Side-chain substitutions in a nanobody designed against a LysR-type protein

The target was an HTH lysR-type domain-containing protein from Alphaproteobacteria.

Target sequence: MATLSIRIDLGQDNRVGPGKVQLLEMIAEHGSISAAGRALGMSYRRAWMLVEAMNTGFGQPVVESQIGGKAGGGARLSAFGTDVIAHYRAIERAAEKAAAPFLARLAPQRTEAGALDPAEDPRPPDERGSNAPYAASERST

Starting nanobody, numbered sequentially along the chain: QVQLVESGGGLVQAGGSLRLSCAASGFSVSEYAVYWYRQAPGKEREWVAAILGISGVTEYADSVKGRFTISRDNAKNTVYLQMNSLKPEDTAVYYCYVIANGKYWGQGTQVTVSA

The two are predicted to dock like this:
């Protein structure tokens, strides 16, 4: 099954992909960088570095510190940070819609079962996702 | 604090129109994206439309594109969903939603479209 993984290059080393956006969503849900990182299976140091990269790359706060947060320091999204999520997800939806007919043509030929054999991916496991965002589902509510 | 209150739902015949309102408090609709979702009986809540905060860009699910229009009145801090050419499959509870200092849902407003 073919899917898109979208990374947006905004120039000046400001790149936004699914991992950074998932982290922002988890910060909104959990109120701390540490808790958000744990939900995504990443270390606090990595989560903090991604936050710092976003704040620097956009030149304004995407994530703000809050006094009295949970372990790992309190954090919340700025209004701009929520807007980054909203625009990224809108781009993602638009791109998936536009790509659907082309992705269907690129998908591997389906057999009678209609499933891909996982053994057909020749890449070593550590190259496939050692730095990729984890596949934690987004939560609504 | 953050609160969303939907209104404007009701019973309407297929082909008719309704306008939903989402009155917001505790944040500015001009700065935060506001979303409409709906939930039909026995189904999961699904996204319908969004108006993005600072940019004001609007976006729609394919099932409602061309029939529904999301808009906002910044002075009233209210987001609207104009629903035209309504179909029975649009029958659902409609919710507005925001990510601000947390994730917040309104109480919902029932829309029922009779054949």

All structures and binding outcomes described here were estimated by computation, and none has been measured.

The Y32->F variant's predicted affinity sank below that of the starting nanobody, which remained the template, the best design so far. In CDR1, Y32 had rested against target residues A79 and T82, whereas the phenylalanine variant could not be placed reliably on the target. Only a hydroxyl group was removed, which suggests that it mattered, although no hydrogen bond was modelled to explain why.

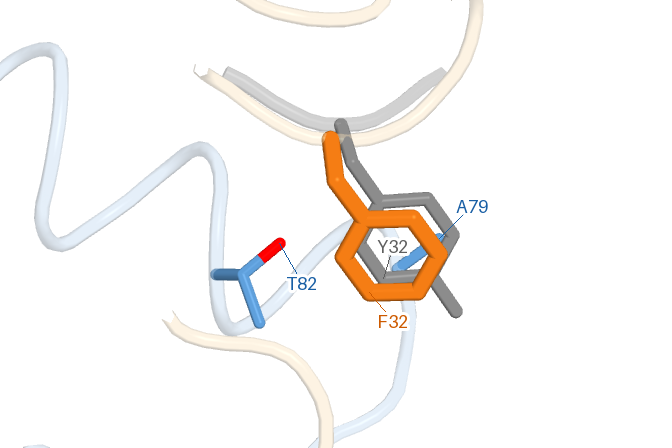
Y32->F beside target A79 and T82, with the old side chain in gray, the new one in orange and target residues in blue. Each close-up shows one of several predicted models, with close polar atoms joined by dashes; the description keeps to bonds found in a majority of the models.

The I99->M variant was predicted to be a stronger binder than the template. In CDR3, isoleucine had only grazed target A28, L77 and T82. Methionine settled against target A28 and I85, and the nanobody's N101 gained a hydrogen bond to the backbone of target L77. A longer, unbranched side chain probably reached a nonpolar patch that the stiffer isoleucine could not. This variant became the template.

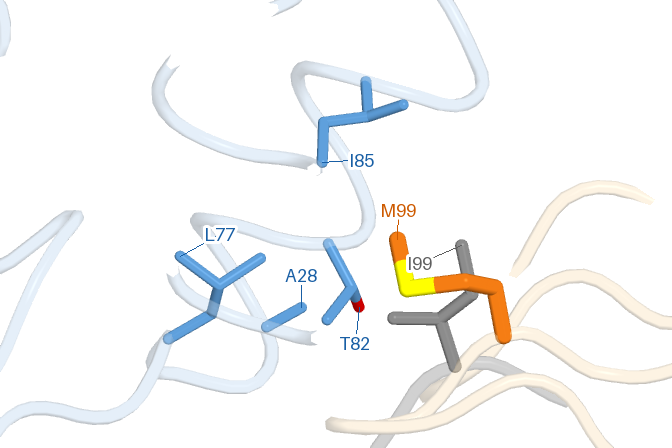
I99->M with target A28, L77, T82 and I85.

Computed affinity following E59->W turned out much lower. The CDR2 glutamate had lain against target A90 and R93, forming a salt bridge with the arginine, and no dependable binding mode emerged with tryptophan. Losing the charge pair and adding a large ring could both have contributed. The template kept E59.

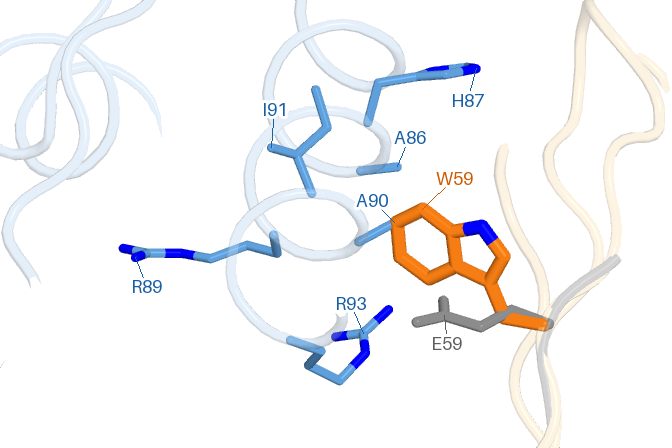
E59->W laid onto the template's pose, with target residues including A90 and R93.

With A33->M, the nanobody was predicted to bind far less tightly. This CDR1 alanine had made only glancing contact with target A86, and the methionine variant gave no trustworthy complex. A light contact need not mean spare room: the alanine probably sat too near the target helix to be replaced by a long side chain.

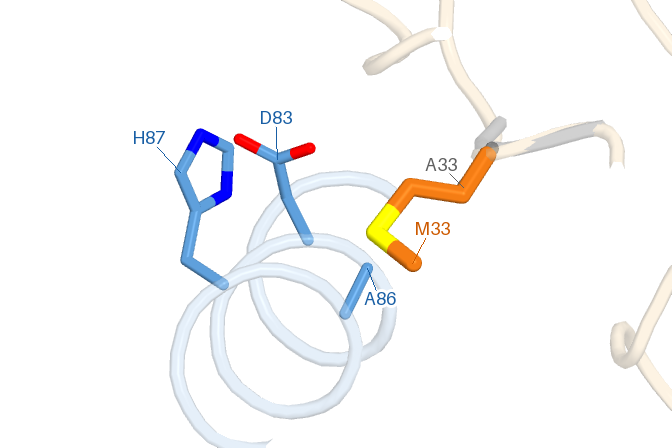
A33->M laid onto the template's pose, with target D83, A86 and H87.

L52->R, in CDR2, strongly disfavored binding in the model. Leucine had packed against target H87, but with arginine the nanobody's position became uncertain. The site seemed to suit an uncharged, nonpolar side chain, since a charge is costly to bury without an opposite charge to pair with.

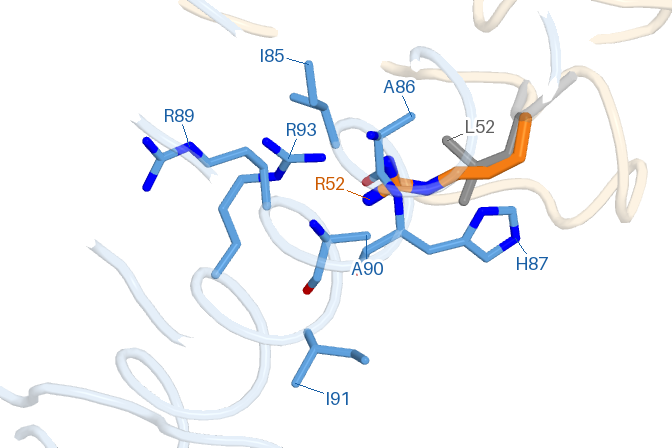
L52->R laid onto the template's pose, with target residues including A86, H87, R89 and R93.

Relative to the template, Y35->W made the nanobody a poorer predicted binder. The tyrosine, at the end of CDR1, had brushed target A86 and R93. Tryptophan pressed more fully against A86 and no longer touched R93. The added packing did not pay off, for reasons the contacts left unclear, and Y35 was kept.

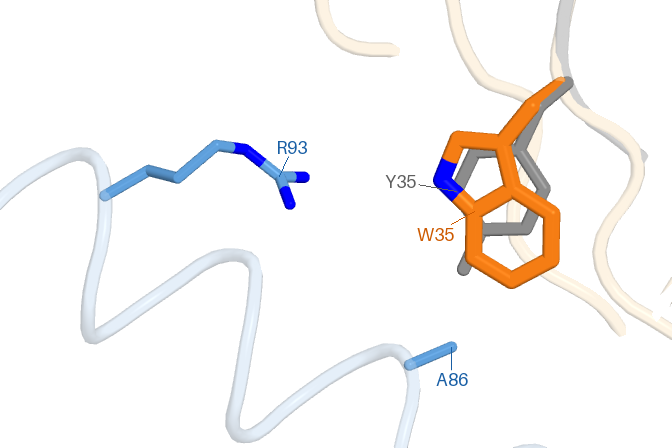
Y35->W with target A86 and R93, the template laid onto the variant's pose.

The N101->K variant's predicted affinity fell far below the template's. This CDR3 asparagine had packed against R76 and L77 on a target strand and hydrogen-bonded to the L77 backbone. The lysine variant had no convincing pose. A short amide is well suited to pairing with an exposed backbone, and lysine probably lost that fit while also bringing a positive charge near target R76.

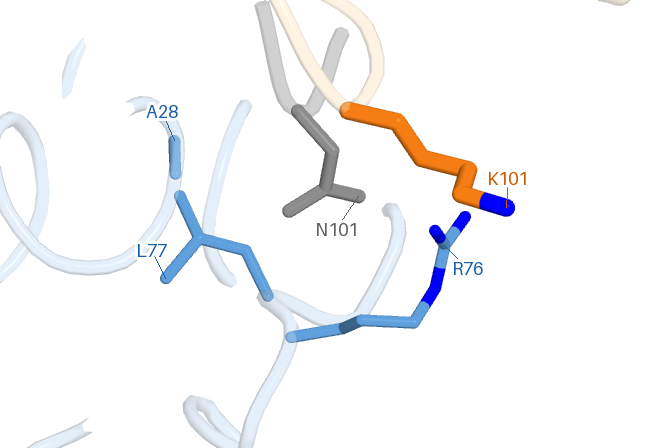
N101->K laid onto the template's pose, with target A28, R76 and L77.

The E31->K variant was computed to be a stronger binder than the template. Both the old and new CDR1 side chains lay against target A79, and no new salt bridge appeared, so the contacts did not account for the gain. Reversing the charge may have acted over a longer range. The substitution was carried forward, giving a template with I99->M + E31->K.

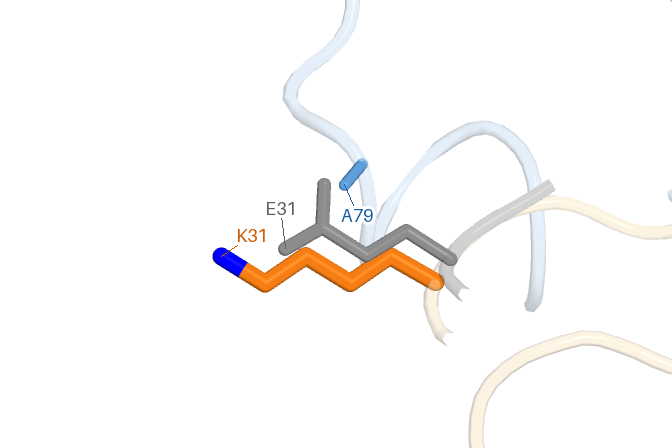
E31->K with target A79.

Predicted affinity following N101->S turned out much lower. In the template, the CDR3 asparagine still contacted target R76 and L77 and bonded to the L77 backbone, while serine left the complex poorly defined. Because serine is small and neutral, the charge and bulk of lysine could not be the whole story at this position. Both results pointed to a need for the reach and hydrogen-bonding geometry of asparagine.

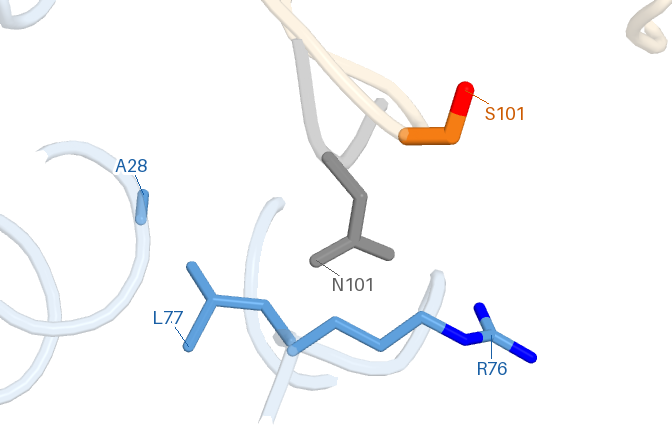
N101->S with target A28, R76 and L77.

With Y32->E, the modelled nanobody bound far less tightly. The CDR1 tyrosine's packing against target A79 and T82 gave way to a complex that could not be predicted with confidence. Glutamate offered a charge in place of a broad ring, probably a poor match for these small, uncharged target residues.

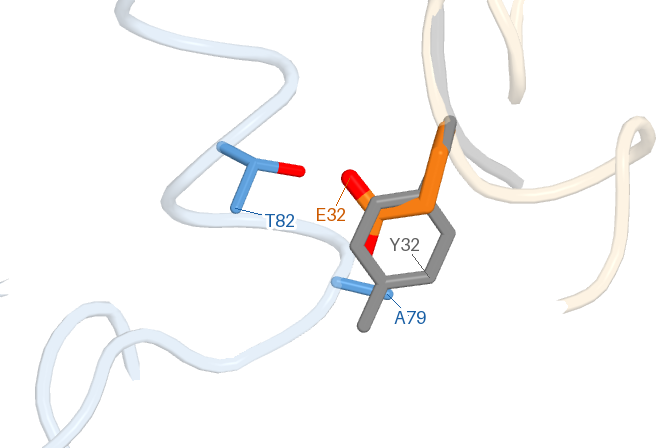
Y32->E laid onto the template's pose, with target A79 and T82.

Y97->F, at the base of CDR3, had an essentially neutral influence on predicted binding. Neither side chain kept a consistent contact with the target, which probably explains why this hydroxyl was dispensable when that of the nanobody's Y32 was not. With nothing gained, the template retained Y97.

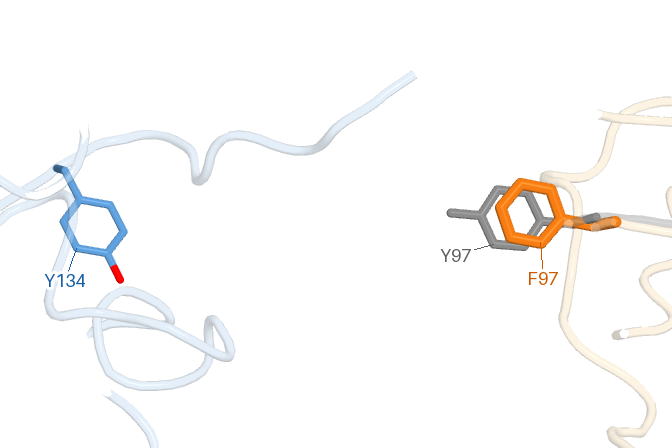
Y97->F with target Y134.

Relative to the template, A33->E made the nanobody a much poorer predicted binder. The CDR1 alanine had lightly touched target D83 and A86, and the glutamate variant found no reliable placement. Repulsion from D83 may have played a part, but uncharged methionine had also fared badly here, so lack of space was the simpler explanation for both.

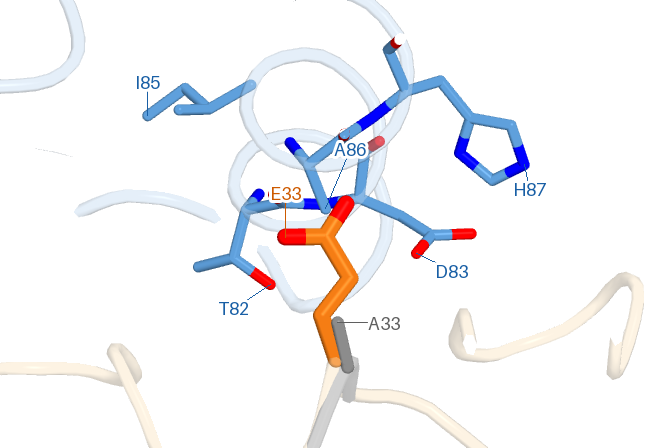
A33->E laid onto the template's pose, with target residues including D83, A86 and H87.

The L52->M variant's predicted affinity stayed about level with the template's. Methionine packed against target A86 and H87 as leucine did, although the neighboring CDR2 residues G53 and I54 lost their backbone hydrogen bonds to target D83. Taken with the arginine result, this suggested that a nonpolar side chain of moderate size mattered more than its exact shape. The template kept leucine.

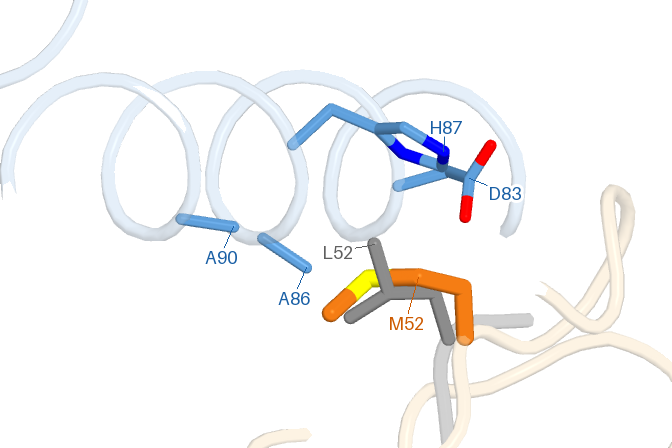
L52->M with target D83, A86, H87 and A90.

The K103->F variant was predicted to be a weaker binder than the template. This CDR3 lysine had formed a salt bridge with target E29 in the starting design but had no persistent target contact in the template. Phenylalanine packed against E29, yet a nonpolar ring is an unpromising partner for a carboxylate and may have shielded it from water. K103 stayed.

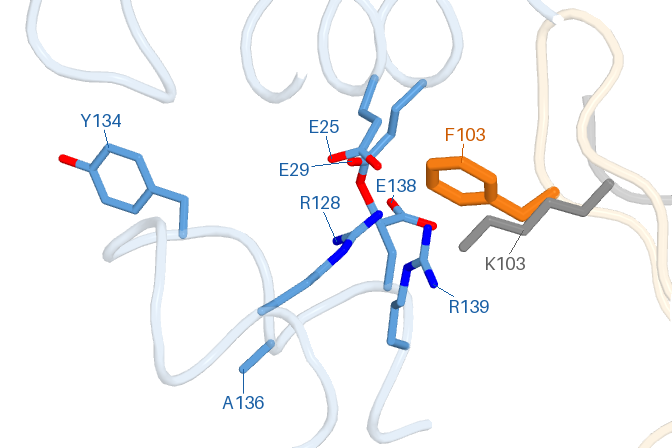
K103->F with target residues including E25, E29 and Y134.

Computed affinity following Y32->S turned out much lower. Where the CDR1 tyrosine had packed against target A79 and T82, serine only skimmed T82 and D83. A hydroxyl without the ring had thus cost a great deal, and the ring without the hydroxyl had cost less. The position appeared to need the whole tyrosine.

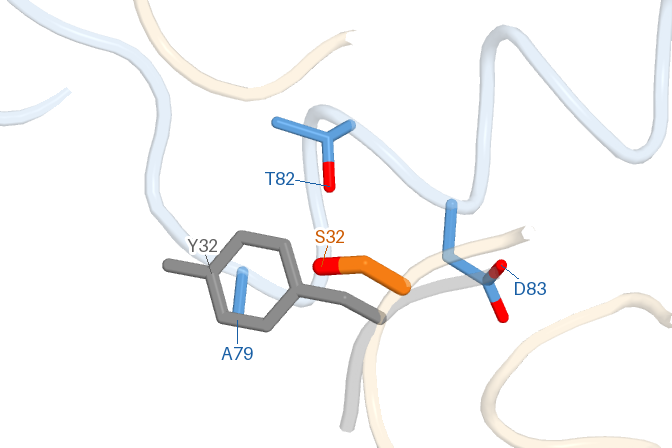
Y32->S with target A79, T82 and D83.

With M99->I, the nanobody was predicted to bind far less tightly. This restored the original CDR3 residue while keeping K31, and it removed the methionine that packed against target A28 and I85. No well-defined complex resulted. The reversal supported the inference that methionine's reach mattered, and showed that K31 did not compensate for its loss.

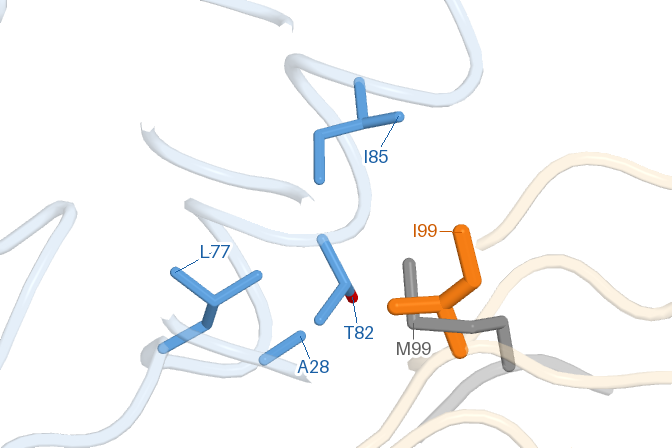
M99->I with target A28, L77, T82 and I85.

The best design overall carried I99->M + E31->K. It was predicted to bind far better than the starting nanobody, and its interface was modelled with moderate confidence.

Final sequence: QVQLVESGGGLVQAGGSLRLSCAASGFSVSKYAVYWYRQAPGKEREWVAAILGISGVTEYADSVKGRFTISRDNAKNTVYLQMNSLKPEDTAVYYCYVMANGKYWGQGTQVTVSA

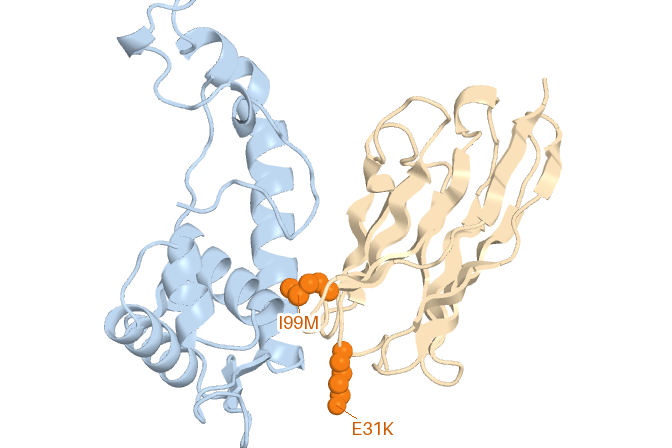
The final complex, with the target in pale blue, the nanobody in pale orange and the side chains that differ from the start as orange spheres.

Against this target, the predictions favored a nanobody that covered the helical surface from A79 to K97, along with nearby A28 and the strand residues R76 and L77. In CDR3, they favored a long, flexible, nonpolar methionine at 99 against target A28 and I85, and asparagine at 101 bonding to the target L77 backbone. In CDR1, they favored tyrosine at 32 over target A79 and T82, a small alanine at 33, and lysine over glutamate at 31. In CDR2, they favored leucine or methionine at 52 against target A86 and H87, and glutamate at 59 paired with target R93.

Other modelled contacts were not tested by substitution at their own positions. The nanobody's G53 and I54 backbones bonded to target D83, I54 packed against target F80, and S55 bonded to target H87. Framework D62 formed a salt bridge with target K97, although the nanobody's K65 placed a like charge near that same lysine.

The predictions disfavored longer side chains at nanobody position 33, arginine at 52, isoleucine at 99, and every replacement tried for Y32 and N101. They also disfavored tryptophan at 35 or 59 and phenylalanine at 103. Matching each side chain's length and polarity to the target surface it faced was favored over simply adding bulk or contact.